The target was a bacterial four helix bundle protein: MGIECFEQLDVWQESHQLVLLVYRDTGALPMDEKLGLVSQMRRSAVSVPANIAEGFKRRGTADKIRFYNIAQASLEELRYYFILCRDLEYGIAYDSSVEKAERVGKMLNALIKSIERSL

The starting binder was a nanobody of 118 residues: QLQLVESGGGLVQAGGSLRLSCTASGSTGGMGWFRQGPGKEREFVASIYVDGDFIYYADSVKGRFTISRDNAKNTLYLQMNSLKSEDTAVYYCAANRVVFSSRNFDHWGKGTRVTVSS

In silico complex, binder last:
């Protein structure tokens, strides 16, 4: 079947799973971080699949790439938070989180590259 | 419009090998193989992203089939080894101009028939 909705995108599916992982891990962070690091991590994580979904619906190549690039930036911000959590010894699943973020990043790069090739 | 032409189908004995090819009329972001056996629904076989970074196989073919592509020739391949009678099907090439999905494709070839005799 053809591509009709953002849920069918591999990169959306992988980034959605990354969001679920972040929500699980941040649930165990200290209560003092509820309005700090928990909030920031969840915001940046959600931004990844959210911008992928928006980019999917945008018309025009430049507009699509703009939203996918915002997703890339949010993903990089999230990677920083994983490093921070590790160095603060907050006990997140660091290796699996970084591995999943890297997969999403490679899929985003492939998506953008294929759009550019189709011009 | 993007056109896909499969070749390489035929009759082969169980345990044998066959290589399918699919030539696209232009560049593609993702390509894959599907098959439809007699009286069955079309099913996913394998797919590959433009750079080969992501390759996916159906469980029923893992270890026996190898998908590959040659982007300079706009050609997709499926090397099928250790063929079984249940591999008998029409094999379809599928592609998207942009890599969106490993399982969902907008463009389809007409298929090539593979028959595995026991």
């Amino acid at each position: 079947m053809g591509i009709e909705c953002f849920e069918q995108l591999d990169v959306w599916q992988e980034s959605h799973q990354l969001v679920l992982l972040v929500y699980r891990d941040t649930g165990a962070l200290p209560m003092d971080e509820k309005l700090g690091l928990v909030s920031q991590m969840r915001r940046s994580a959600v931004s990844v699949p959210a911008n992928i979904a928006e980019g999917f619906k945008r018309r025009g190549t430049a507009d699509k790439i703009r939203f996918y690039n915002i997703a890339q930036a949010s993903l990089e911000e999230l990677r920083y938070y994983f490093i921070l959590c590790r160095d603060l010894e907050y006990g997140i699943a660091y290796d699996s989180s970084v591995e999943k973020a890297e997969r999403v990043g490679k899929m985003l790069n492939a998506l953008i590259k294929s759009i550019e090739r189709s011009l | 419009q993007l056109q896909l032409v499969e070749s390489g189908g035929g009759l082969v004995q169980a345990g044998g090998s066959l290589r399918l090819s699919c030539t696209a009329s232009g560049s593609t972001g993702g390509m894959g193989w599907f098959r439809q056996g007699p009286g069955k629904e079309r099913e996913f076989v394998a797919s590959i992203y433009v750079d080969g970074d992501f390759i996916y196989y159906a469980d029923s073919v893992k270890g026996r089939f190898t998908i590959s592509r040659d982007n300079a020739k706009n050609t997709l391949y499926l090397q099928m080894n250790s063929l079984k009678s249940e591999d008998t099907a029409v094999y379809y090439c599928a592609a998207n101009r942009v890599v969106f999905s490993s399982r969902n494709f907008d463009h389809w070839g007409k298929g090539t028939r593979v028959t595995v005799s026991s």

The site had two main parts. One was the target's N-terminal stretch, M1 to I3 and Q8 to D10. The other was the face of its C-terminal helix from R103 to S118, where M107, A110, L111 and I115 offered nonpolar surface among basic side chains. Target F56, K64 and Y68 completed the site. Numbering runs sequentially along each chain and follows no antibody scheme. All structures and binding outcomes here were predicted rather than measured. Each round mutated the template, meaning the best design so far, and was judged against it.

Round 1 made F54E+V98W. Binder F54 had rested on target K106 and M107, and binder V98 on target I115. With this pair, the nanobody ended up far worse in predicted binding. It could not be placed reliably on the target. A charge on a nonpolar patch or the bulk of tryptophan could have been responsible, but the two were not separated.

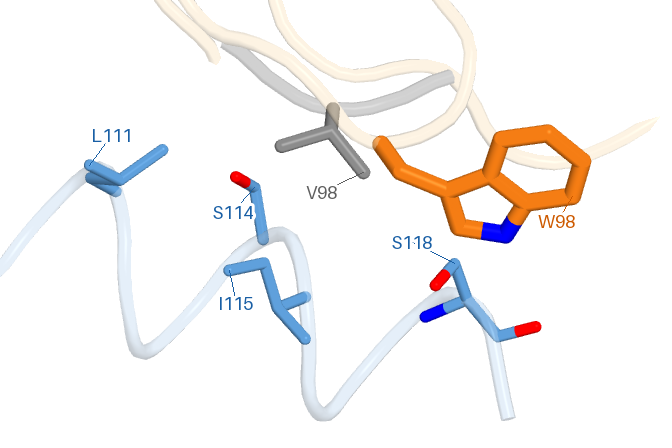
V98W laid onto the earlier pose near target L111, S114, I115 and S118, with the old side chain gray, the new one orange and target residues blue. Throughout, dashed lines are the polar contacts of just the one model drawn; the text counts only contacts that most of the models share.

Round 2 made N104Y, where the asparagine had touched target I3 and Q8 and hydrogen-bonded to the latter. Predicted binding improved, and this became the template. The tyrosine gave up that hydrogen bond but kept contact with I3 and Q8 and reached target M1. Broader coverage of the N-terminal stretch by the ring probably outweighed the losses, which included binder D51's salt bridge to target R117.

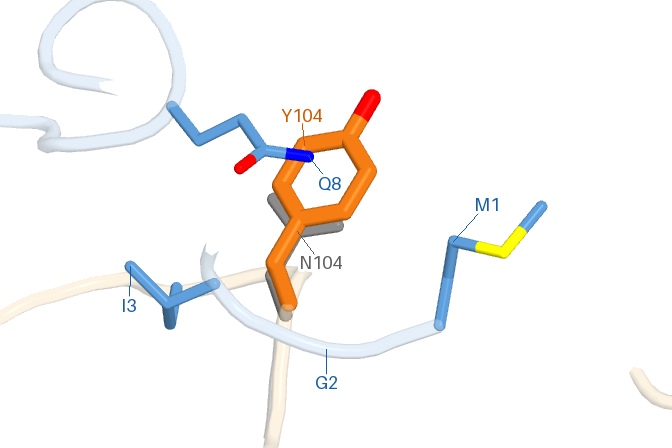
N104Y with target M1, G2, I3 and Q8.

Round 3 made N96S, at a residue that had only grazed target I3. The mutation weakened modelled binding and was dropped. Serine grazed I3 just as lightly. Binder D106 lost its packing against that residue while binder S101 gained some, and the salt bridge to target R117 returned, none of which clearly explained the decline.

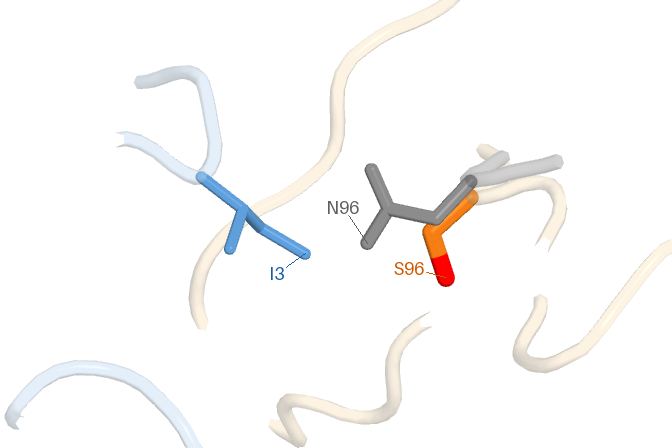
N96S beside target I3.

Round 4 made N96D+F100Y. Binder N96 had skimmed target I3, while binder F100 had lain against target A110 and L111 and paired its backbone with that of target D10. Introducing the pair raised predicted binding, and both mutations were carried forward. D96 stayed marginal. Y100 kept the backbone bond and sat among target I3, L9, F56 and L111, while binder Y49 regained contact with target A110. A better seated ring in this hydrophobic pocket was a plausible cause, though neither mutation was tested alone.

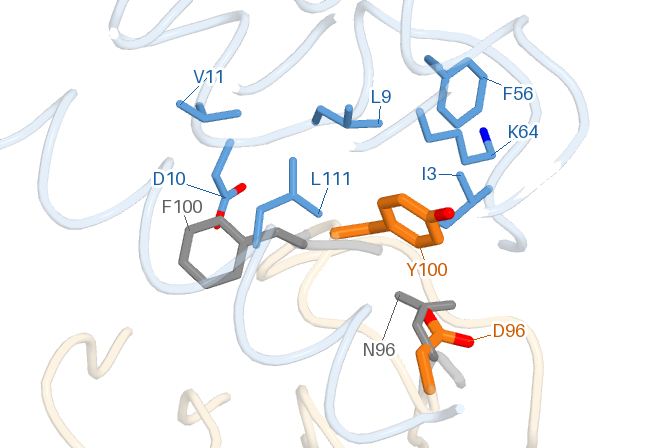
N96D+F100Y with target I3, L9, D10, F56, K64 and L111.

Round 5 made R97Y, where the arginine had brushed target S114 and S118. Computed binding was about the same, so the template kept R97. Tyrosine brushed the same serines, suggesting that this edge position contributed little with either side chain.

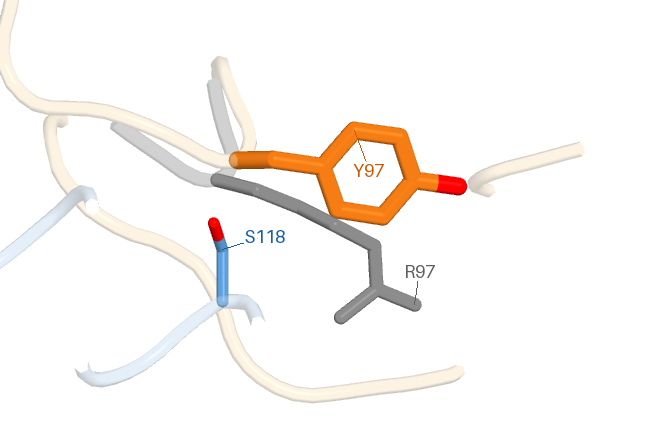
R97Y near target S118.

Round 6 made Y100K+D106Y. Binder Y100 had occupied the pocket of target I3, L9, F56 and L111, and binder D106 had hydrogen-bonded to the backbone of target I3. When both were changed, predicted binding went down sharply, and the pair was discarded. No dependable pose emerged. Lysine would be costly to bury among nonpolar groups, and tyrosine could hardly copy aspartate's short reach to the backbone, so either might have done the damage.

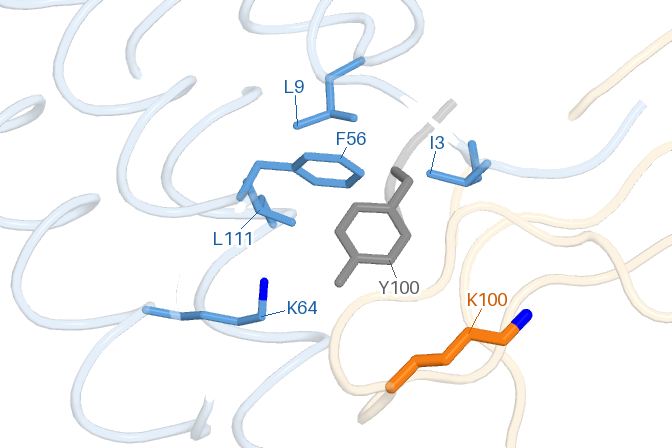
Y100K laid onto the earlier pose among target I3, L9, F56, K64 and L111.

Round 7 made Y56N in the binder, whose tyrosine had made glancing contact with target D10, R103 and M107. This variant ended up binding worse in the prediction and was set aside. Asparagine made no consistent contact with the target, and binder W108 came away from target M1. The ring may have supported the edge of the interface more than its light contacts implied.

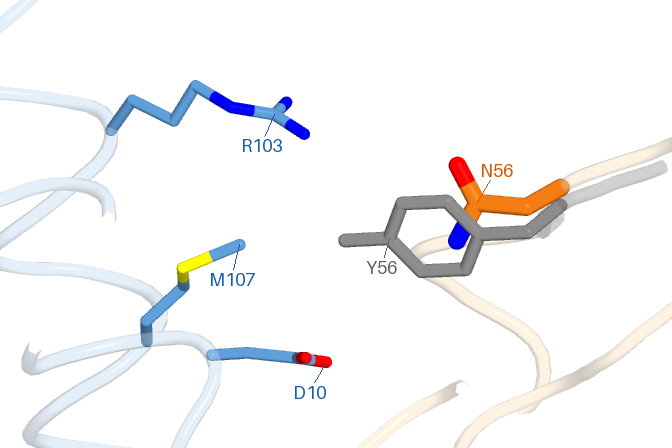
Binder Y56N with target D10, R103 and M107.

Round 8 made F105Y, at a residue whose backbone had hydrogen-bonded to that of target M1. Modelled binding held at about the same level, and F105 stayed. Tyrosine made the same bond, and a main-chain interaction presumably had little to gain from a hydroxyl on the ring.

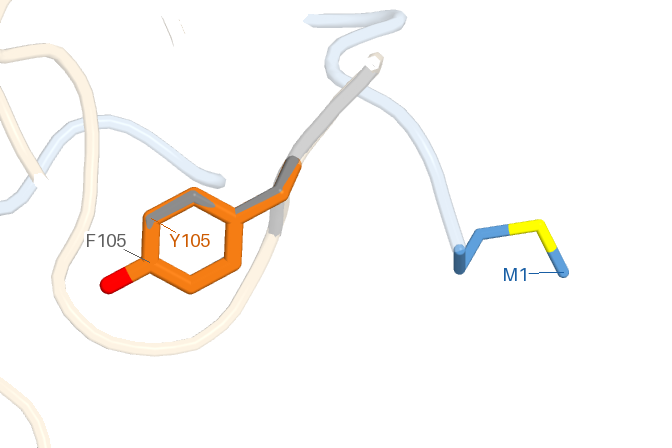
F105Y beside target M1.

Round 9 made Y56F, again replacing the binder tyrosine at the fringe of target D10, R103 and M107. The mutation strengthened predicted binding and entered the template. Phenylalanine made the same faint contacts, so these did not account for the gain. Taken with Y56N, the result suggested that the position suited an aromatic ring without a polar tip.

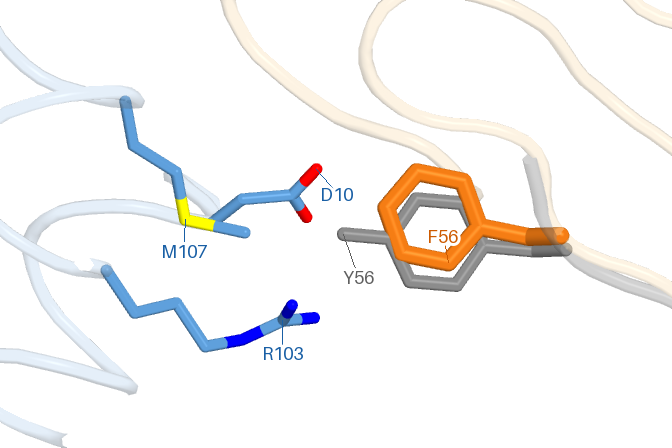
Binder Y56F with target D10, R103 and M107.

Round 10 made Y49K, where the tyrosine had hydrogen-bonded to target D10 and leaned on target A110. Introducing lysine greatly lowered predicted binding, so Y49 was retained. The complex had no trustworthy arrangement to inspect. Although lysine could in principle pair with D10, its flexible chain probably could not replace a rigid ring that both packed and held a hydroxyl in place.

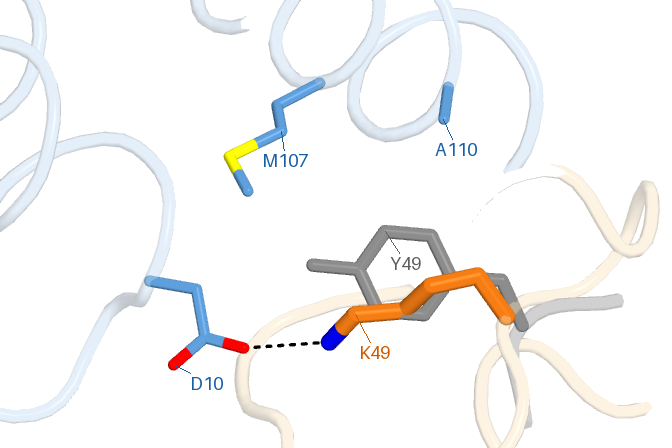
Y49K with target D10, M107 and A110.

Round 11 made F54Y, where the phenylalanine had lain across target R103, K106 and M107. Computed binding was far weaker, and the template stood. Tyrosine kept those neighbours and added a hydrogen bond to the backbone of target R103, but binder Y100 lost touch with target F56. Accommodating the hydroxyl may have shifted the binder at the pocket's expense, although the visible change was small for so large a fall.

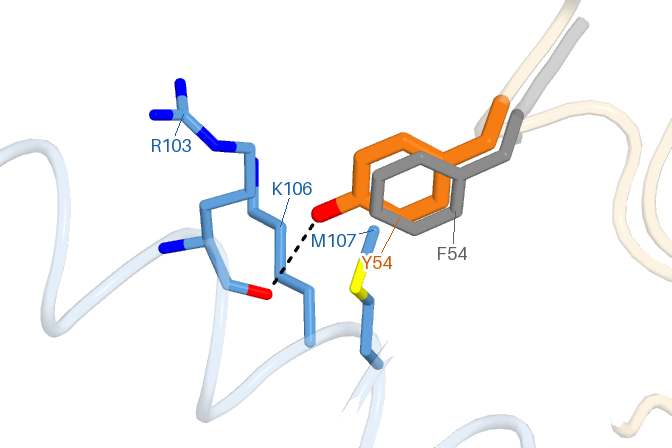
F54Y against target R103, K106 and M107.

Round 12 made S102Y, where the serine had hydrogen-bonded to target D10 through both backbone and side chain. With this change, expected binding stayed roughly put, and S102 was kept. Tyrosine preserved the backbone bond and replaced the side-chain bond with packing against D10, apparently an even trade.

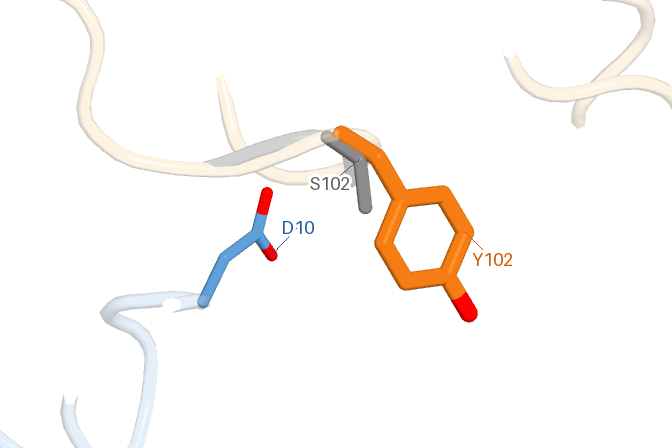
S102Y beside target D10.

Round 13 made S101N, where the serine had hydrogen-bonded to the backbone of target Q8. The binder ended up far worse in modelled binding, and the mutation was dropped. Asparagine lost that bond and pressed on target I3. Binder D106 switched its hydrogen bond from the backbone of target I3 to that of G2, binder Y104 left target M1, and binder Y100 left target F56. The larger side chain seemed to have pushed the loop out of register with the N-terminal stretch.

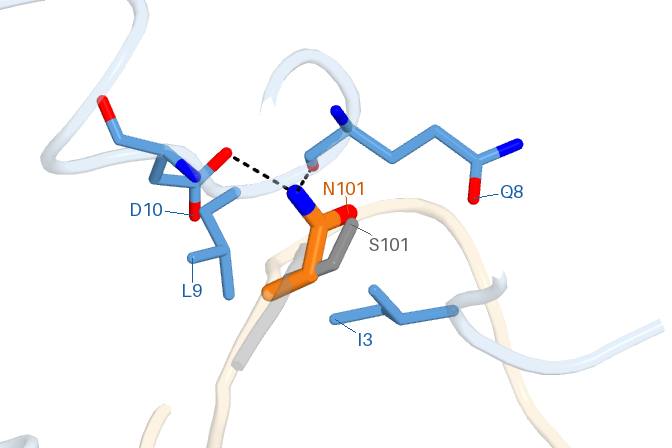
S101N with target I3, Q8, L9 and D10.

Round 14 made F54Q+S102H. Binder F54 had covered target R103, K106 and M107, and binder S102 had hydrogen-bonded to target D10. Predicted binding worsened greatly, and neither mutation was kept. Histidine maintained the bonding to D10 and added packing. Glutamine hydrogen-bonded to R103 but packed only against M107, and binder Y100 again lost target F56. Removing the ring looked the likelier cause, though the pairing left that unproven.

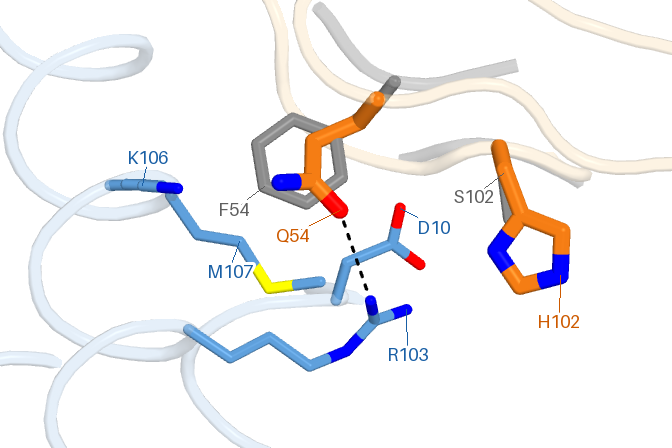
F54Q+S102H with target D10, R103, K106 and M107.

Round 15 made Y104V, where the tyrosine had spanned target M1, I3 and Q8. The mutation severely weakened computed binding, so Y104 remained. Valine touched only target G2 and I3, and target M1 also lost its backbone bond with binder F105 and its contact with binder W108. The long aromatic side chain had probably helped hold the target's N terminus against the binder.

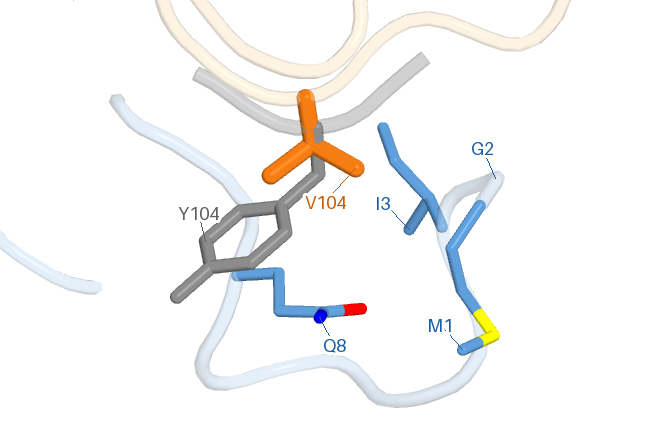
Y104V with target M1, G2, I3 and Q8.

Round 16 made F54W, replacing the phenyl ring that sat on target R103, K106 and M107. Introducing tryptophan lowered predicted binding by a wide margin, and F54 stayed. The indole reached R103 and M107 but not K106. Since larger and more polar replacements had all appeared in poor variants, this patch seemed to need a nonpolar ring of just phenylalanine's size.

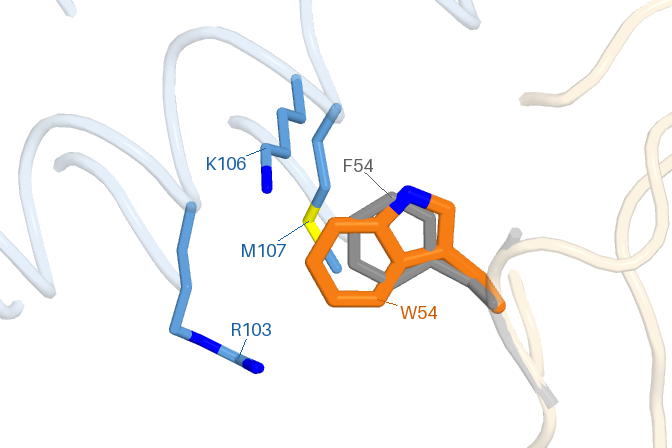
F54W against target R103, K106 and M107.

Round 17 made G30I, at a glycine in the binder's first variable loop that had no persistent contact with the target. Computed binding was tighter, and this became the template. Isoleucine made no lasting contact either, and binder Y104 lost its packing on target I3, so the contacts offered no explanation. An indirect effect, such as stiffening of the loop, was possible.

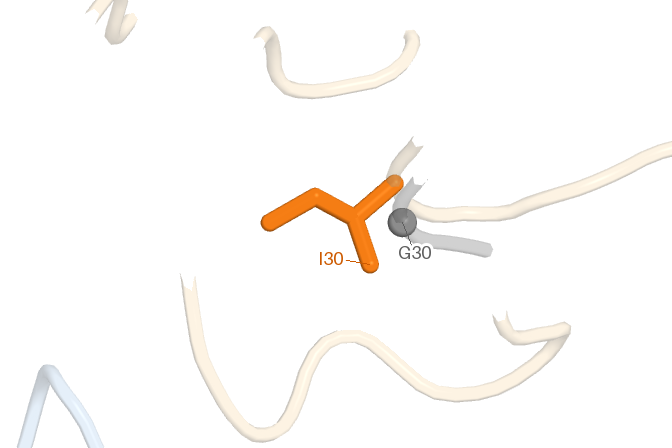
G30I, with no target residue close enough to be drawn.

Round 18 made V99K, where the valine had nestled against target A110 and S114 and hydrogen-bonded to S114 through its backbone. With lysine there, predicted binding went down, and V99 was retained. Lysine lay against target I3 instead, and binder Y100 lost target I3, L9 and F56 while picking up A110. The long charged chain probably unseated its neighbour from the pocket.

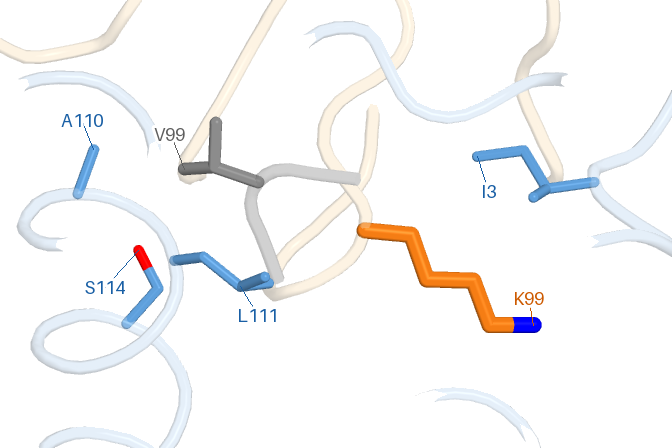
V99K with target I3, A110, L111 and S114.

The best design of the series was the template from round 17, carrying G30I+Y56F+N96D+F100Y+N104Y. It ranked far above the start in predicted binding, and its interface was modelled with confidence.

Its sequence was: QLQLVESGGGLVQAGGSLRLSCTASGSTGIMGWFRQGPGKEREFVASIYVDGDFIFYADSVKGRFTISRDNAKNTLYLQMNSLKSEDTAVYYCAADRVVYSSRYFDHWGKGTRVTVSS

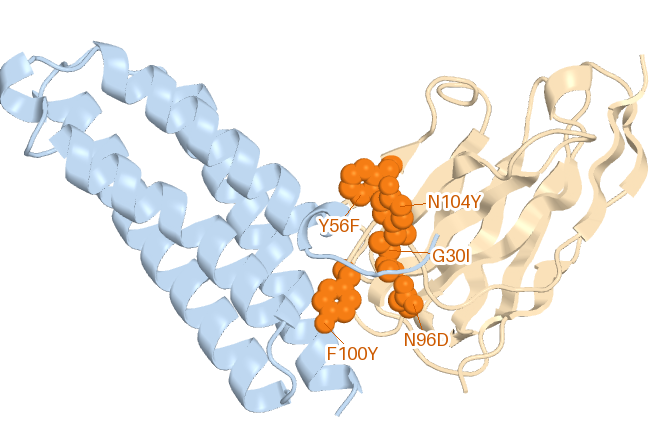
The final complex, with the target pale blue, the binder pale orange and the side chains that differ from the start as orange spheres.

Against this target, the predictions favored a binder whose long third loop joined the N-terminal stretch to the C-terminal helix. That meant an aromatic ring at binder position 100 in the pocket of target I3, L9, F56 and L111, best seen as Y100 together with D96, and a tyrosine at 104 reaching target M1 and Q8. Compact residues were preferred on either side of Y100, with binder V99 against target A110 and S114 and binder S101 bonded to the backbone of target Q8. Target D10 was held by hydrogen bonds from binder Y49, S102 and the backbone of Y100, while binder F105 and D106 bonded to the N-terminal main chain. Near target R103 and M107, plain phenylalanine was favored at binder positions 54 and 56, and away from the interface isoleucine was favored over glycine at 30.

Binder positions 97, 102 and 105 accepted tyrosine with little predicted effect. The predictions argued against lysine at 49 or 99, a larger or more polar ring at 54, asparagine at 56 or 101, serine at 96 and valine at 104. Lysine at 100, glutamate or glutamine at 54 and bulky rings at 98 and 106 were also suspect, though seen only in pairs. An added hydrogen bond did not rescue any variant in which binder Y100 lost part of its pocket.